# Nanobody design against a Bacteroidota endonuclease

Target, an endonuclease from Bacteroidota (possibly a single domain): MLAEQEAVLFLTQKGHTILQRNWRFKALEIDIISQIGPYIVFTEVKRISSFSPKALQEKINSVKQTRLMRAAAEYMRIFVTADMEYRFDVICYSKNANPIHIEAAFYPNI

Starting nanobody (VHH): QVQLQESGGGLVQAGGSLRLSCAASGSISSKDVMGWYRQAPGKQREFVAISAGGNTGPAGSVKGRFTISRDNAKNTVYLQMNSLEPEDTAVYYCNVQKGYGSYWGQGTQVTVSA

Modelled complex:
Amino acid sequence: MLAEQEAVLFLTQKGHTILQRNWRFKALEIDIISQIGPYIVFTEVKRISSFSPKALQEKINSVKQTRLMRAAAEYMRIFVTADMEYRFDVICYSKNANPIHIEAAFYPNI
Amino acid sequence: QVQLQESGGGLVQAGGSLRLSCAASGSISSKDVMGWYRQAPGKQREFVAISAGGNTGPAGSVKGRFTISRDNAKNTVYLQMNSLEPEDTAVYYCNVQKGYGSYWGQGTQVTVSA
């Protein structure tokens, strides 16, 4: 909750326009949907206790990627014209540290 | 402003190793995020490994075959790539995130032959 509010502010400072927060599709929820340039960006917010490379990867791996990708595809089909690209970002927060923004953290293995 | 120079790419046989380097110019501290991404033909760019807060060690991606390390005195991040497979063929990009800025290198080609 607090981490999500901080992520919205962080993305806004980076030039994102926030489109949705906690958008729901069936049993799935997307934490933040935003736009920057030609991208619609689907961002998951994760709290982390350590910024080691292994810990960061484990947080990225904990994202329900297949389910998130299906929800994102529906968002694009319903709300976005064909001229936009999309990507999946992860923002990791730790207390008393700047957030880590991992752009394009994963993509479907299709 | 940050400028990035990648090196170490090339052609290698499957099972071989490569070490990529990315030197950053400008004011970079151990708090800045440095990392590696890659883009294979016909695919979007994907995350490989990140060093944040000066942390180094094995990446959890690519089945643990890659290790990210960092030399803060030289403002350089490294990607040690072992047991390379043909599917690792891609352009590898260095990225630095400093404050709200995101900076990308030009990329270095890695080609892994069967």

The site centered on the target's I100–I102 strand and the loop after it. Helical patches around target F10–K14 and P53–N61 lay nearby, along with loops carrying F51 and N98. At the start, the nanobody's framework Y37 hydrogen-bonded to the backbone of target E103, and its F47 lay against target Q57, I60, I102 and A105. Both chains are numbered sequentially, without an antibody scheme, and all edits were in the binder.

The structures and effects on binding are a model's estimates, presumably sensible but never measured.

## CDR2 and the neighboring loops

N55T+Y100H was predicted to bind more weakly than the starting design, which remained the working design. Binder N55 had rested on target S52, and binder Y100 on target F10, Q13 and K14. The mutant could not be placed reliably, so its contacts offered no explanation.

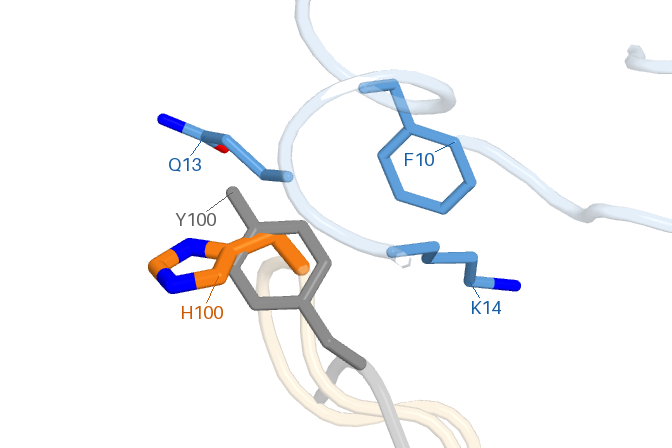
Y100H beside target F10, Q13 and K14, with the old side chain in gray, the new one in orange and target residues in blue. In every panel, a dashed line is a polar contact in that particular model; the text counts only contacts that most of the models share.

V33Q+G57Y was computed to be favorable and became the working design. In CDR1, valine's contact with target I100 gave way to a glutamine hydrogen bond with the backbone of target H101. In CDR2, glycine had only grazed target P53, whereas tyrosine lay across P53, L56 and I100. Pairing a strand edge and covering nonpolar surface could both have helped, despite some contacts lost elsewhere.

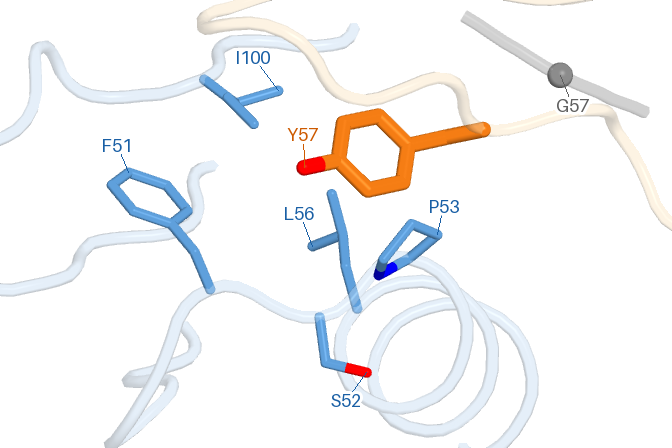
G57Y near target P53, L56 and I100, with the old binder overlaid on the new pose.

The CDR2 edit P58F was predicted to be harmless but no improvement, and was left out. Both residues made a backbone hydrogen bond to target Q57, and the phenyl ring added no contact.

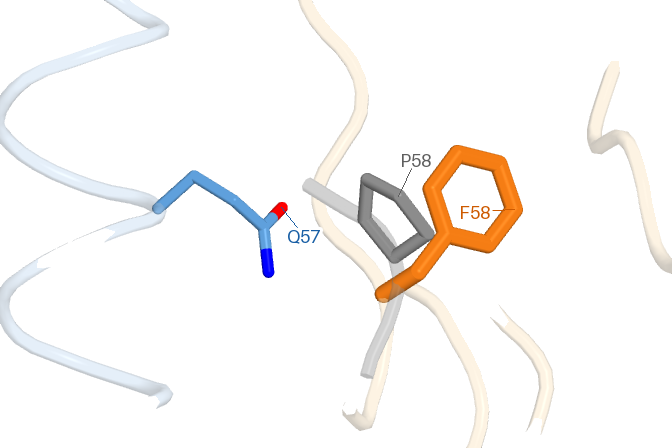
P58F next to target Q57.

Q33R was computed to be strongly unfavorable. Glutamine had bonded to the backbone of target H101, while the arginine mutant had no dependable pose. A longer, charged side chain may not have fitted against the strand.

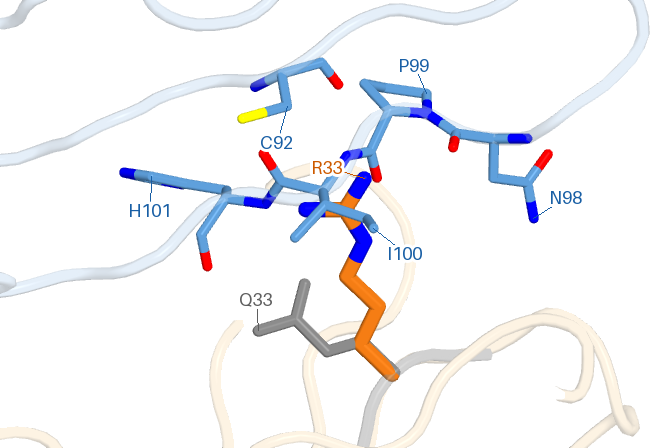
Q33R near target P99, I100 and H101, with the mutant overlaid on the earlier design's pose.

With G53H+P58D, the nanobody was predicted to bind more tightly, and both edits were carried forward. Binder G53 had made no lasting contact, but histidine nestled among target F51, A97, N98 and I100 and hydrogen-bonded to the N98 backbone. Binder D58 only brushed target Q57, losing proline's backbone bond. The histidine, with a ring that can both pack and hydrogen-bond, seemed the likelier contributor, though it was not tested alone.

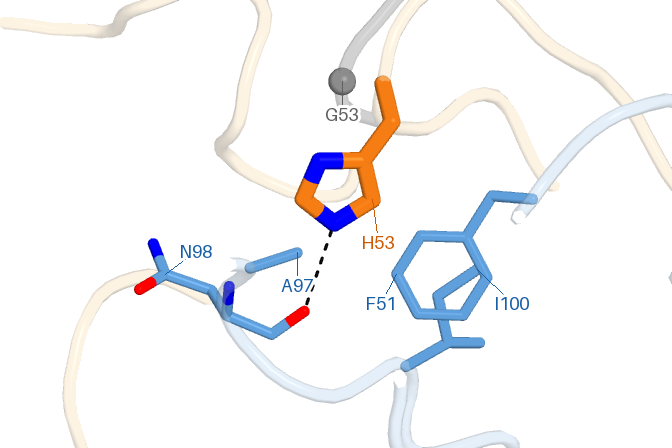
G53H among target F51, A97, N98 and I100.

## CDR3 at the F10–K14 helix

G99D was computed to be neutral and was not kept. Like the glycine, the aspartate hardly reached target F10 or K14, so it formed no salt bridge with the lysine.

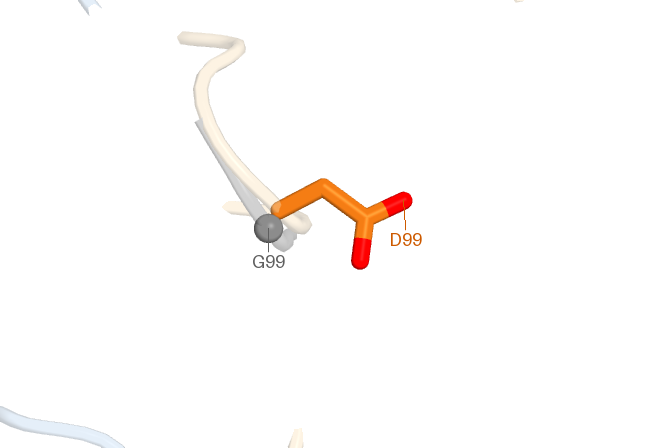
G99D, with no target residue near enough to be drawn.

The Y100I mutant was predicted to bind more weakly. Isoleucine still met target F10 and Q13 but lost K14, suggesting that a short, branched side chain covered too little of this helix.

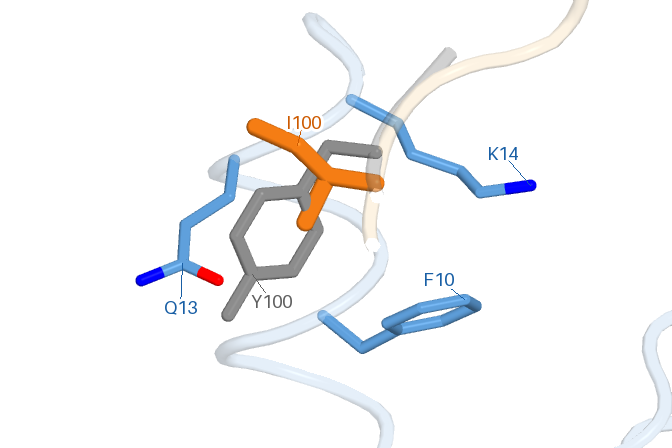
Y100I against target F10, Q13 and K14.

## The strand edge and the P53–N61 helix

Q33L+D58S was predicted to be very harmful. Leucine leaned on target I100 in place of glutamine's bond to the H101 backbone, and serine gave up aspartate's faint contact with target Q57. Binder Q97 switched from target E103 to the H101 backbone, while binder I50 and H53 each lost some packing. Given how little D58 had touched, losing the glutamine was the more plausible cause.

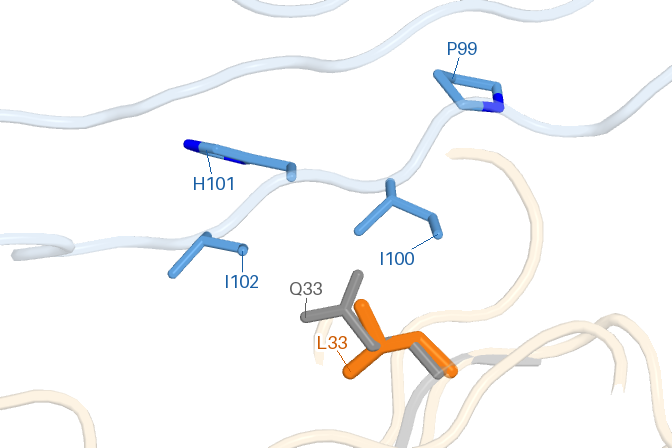
Q33L alongside target P99, I100, H101 and I102.

K31G+Y57N was computed to be unfavorable. Binder position 31, in CDR1, only skimmed target N98 with either residue. Binder Y57 by now covered target Q57, I60 and I102, whereas asparagine reached only L56, probably leaving much of that nonpolar patch bare.

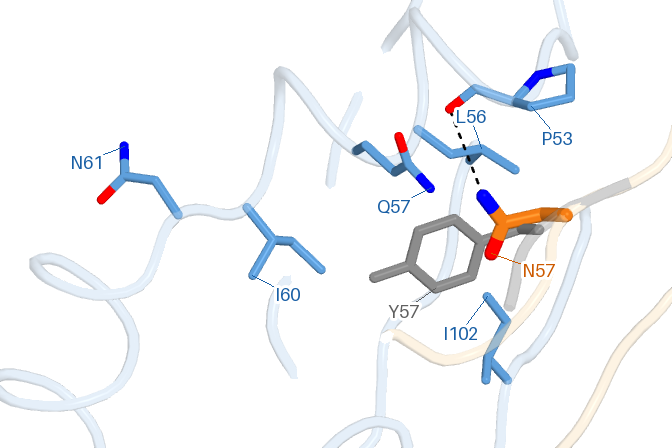
Y57N near target L56, Q57, I60 and I102.

Weaker binding was predicted for Q33T+G99Y. Threonine scarcely met target P99 and I100 and made no bond to the H101 backbone. Tyrosine, replacing a glycine that did little, hydrogen-bonded to target E6 and rested on P99. These and other additions, including a salt bridge from binder R45 to target E103, apparently did not offset the lost bonds of binder Q33 to the strand and binder Q97 to target K14.

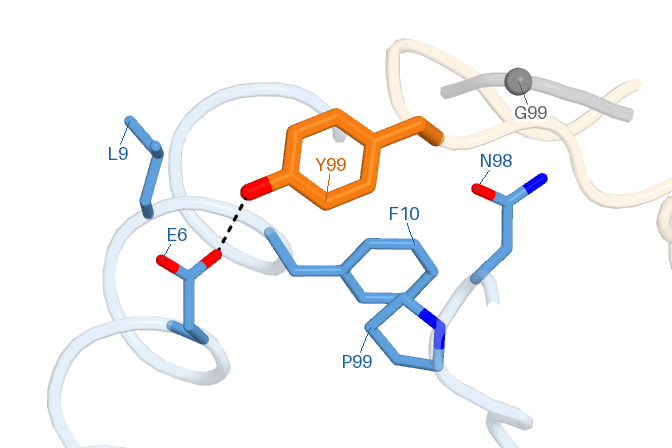
G99Y near target E6, F10 and P99.

Y57A+S102H was predicted to be harmless, with no gain, and the working design stayed as it was. Alanine touched target L56 and Q57 but left I60 and I102. In CDR3, histidine kept serine's hydrogen bond to target E103, added one to K14 and packed against both. Binder N55 also gained backbone bonds to target S52 and L56. These gains may have balanced the missing ring.

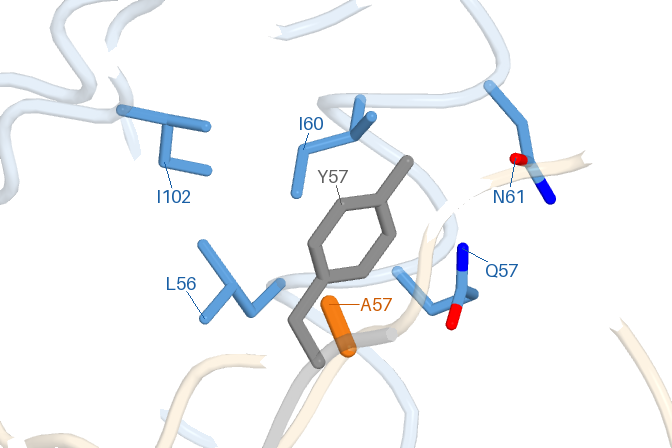
Y57A facing target L56, Q57, I60 and I102.

## The two helical patches and the F51 loop

Y100Q was computed to be unfavorable. Glutamine hydrogen-bonded to target Q13 and lay against it, but abandoned F10 and K14. A polar bond seemed a poor exchange for the ring's broad coverage.

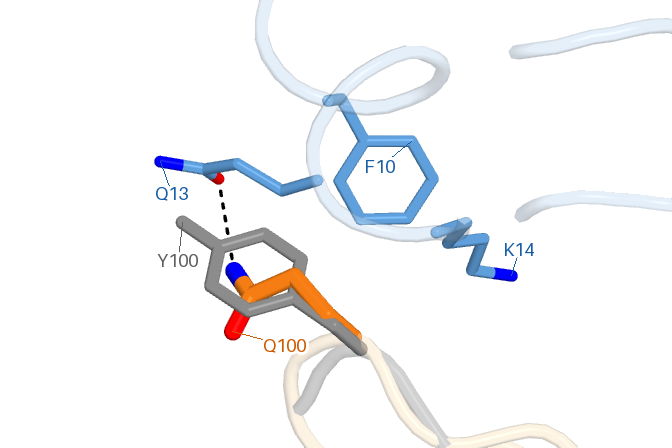
Y100Q beside target F10, Q13 and K14.

Y57L+S102G was predicted to be harmful. Leucine held target Q57 and I102 but not I60, and glycine removed serine's hydrogen bond to target E103. Binder Q97 also lost E103, and binder Y100 lost target K14, so either edit could have been responsible.

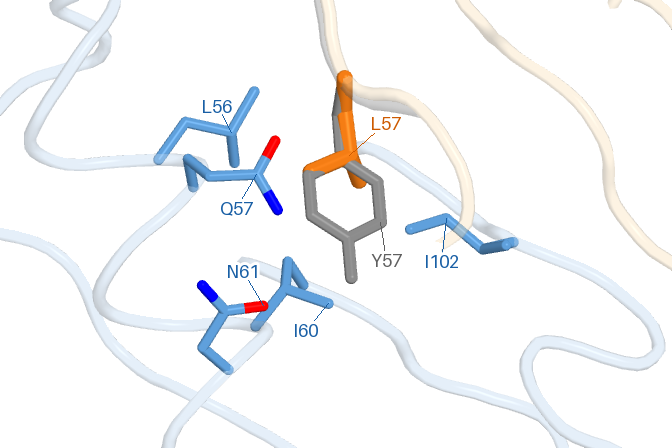
Y57L near target Q57, I60 and I102.

The I50Q+Y57L mutant was predicted to bind more weakly. This time leucine retained all of tyrosine's partners and added target L56. In CDR2, isoleucine had spanned target I100 and I102, while glutamine met only I102. A polar group against these isoleucines may have been costly, although leucine's share was not separated out.

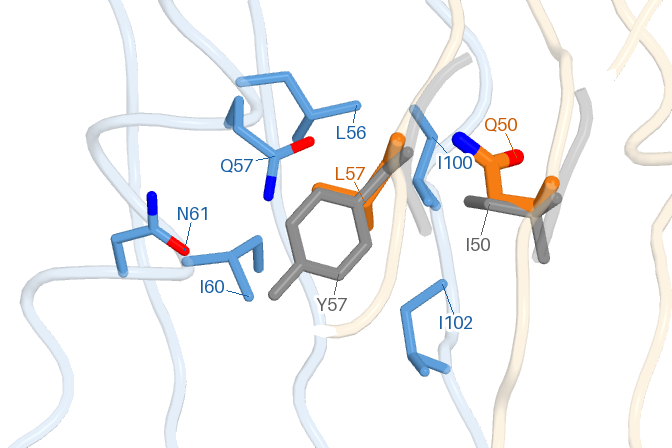
I50Q+Y57L near target L56, I60, I100 and I102.

A52L+Y100F was computed to be highly unfavorable, and the edited residues' own contacts did not show why. Leucine sat on target I100 as alanine had, and phenylalanine kept target F10, Q13 and K14. However, binder H53 stopped packing on target N98 and I100, and binder Q97 lost target E103. The bulkier leucine may have crowded the neighboring histidine, but a role for tyrosine's hydroxyl could not be excluded.

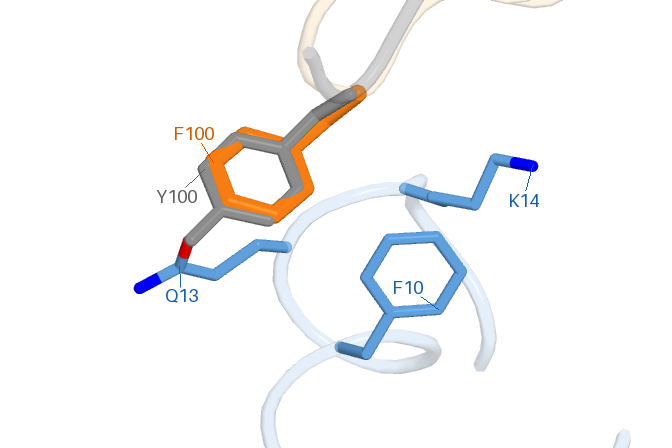
Y100F against target F10, Q13 and K14.

N55S was predicted to be helpful and entered the working design. Serine preserved asparagine's hydrogen bond to the backbone of target F51 and its contact with P53, while no longer packing on F51 and S52. Fewer contacts did not account for the gain, though a compact side chain may have made the same bond more comfortably.

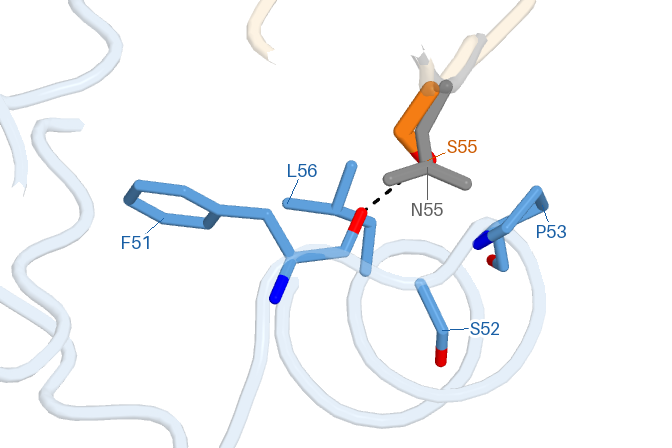
N55S beside target F51, S52 and P53.

## The resulting interface

The best design carried V33Q+G53H+N55S+G57Y+P58D. It had a confidently modelled interface and was predicted to bind far more tightly than the starting nanobody.

Final sequence: QVQLQESGGGLVQAGGSLRLSCAASGSISSKDQMGWYRQAPGKQREFVAISAHGSTYDAGSVKGRFTISRDNAKNTVYLQMNSLEPEDTAVYYCNVQKGYGSYWGQGTQVTVSA

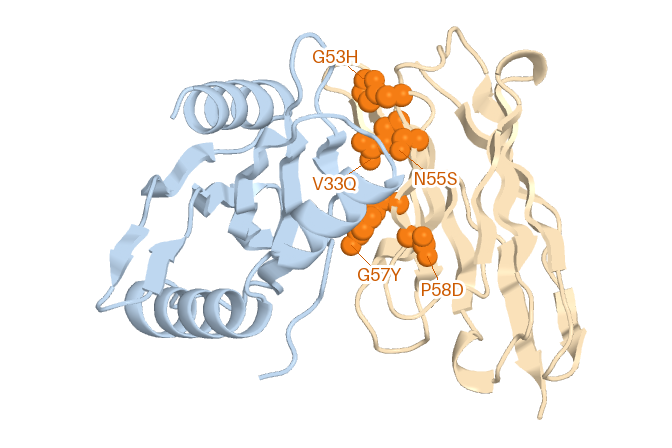
The final complex, with the target in pale blue, the binder in pale orange and side chains that differ from the start as orange spheres.

## What the target wants

The predictions favored hydrogen bonds to the target's backbone, surrounded by close packing. Along the strand, binder Q33 bonded to target H101 and binder Y37 to target E103. Binder F47, I50 and a small A52 supplied nonpolar cover for target I100 and I102. At the target's F51 and N98 loops, the favored design used histidine at binder position 53 and serine at 55.

Each helical patch was best served by a tyrosine: binder Y100 across target F10, Q13 and K14, and binder Y57 across target L56–N61. The latter could be given up without predicted loss only in the mutant that also carried S102H. Polar residues at binder positions 97 and 102 engaged target K14 and E103, while positions 58 and 99 tolerated some change.

The predictions argued against replacing binder Q33 and against trading binder Y100 for a nonaromatic residue. From paired edits only, they also cautioned against a polar residue at binder position 50, extra bulk at 52 and glycine at 102.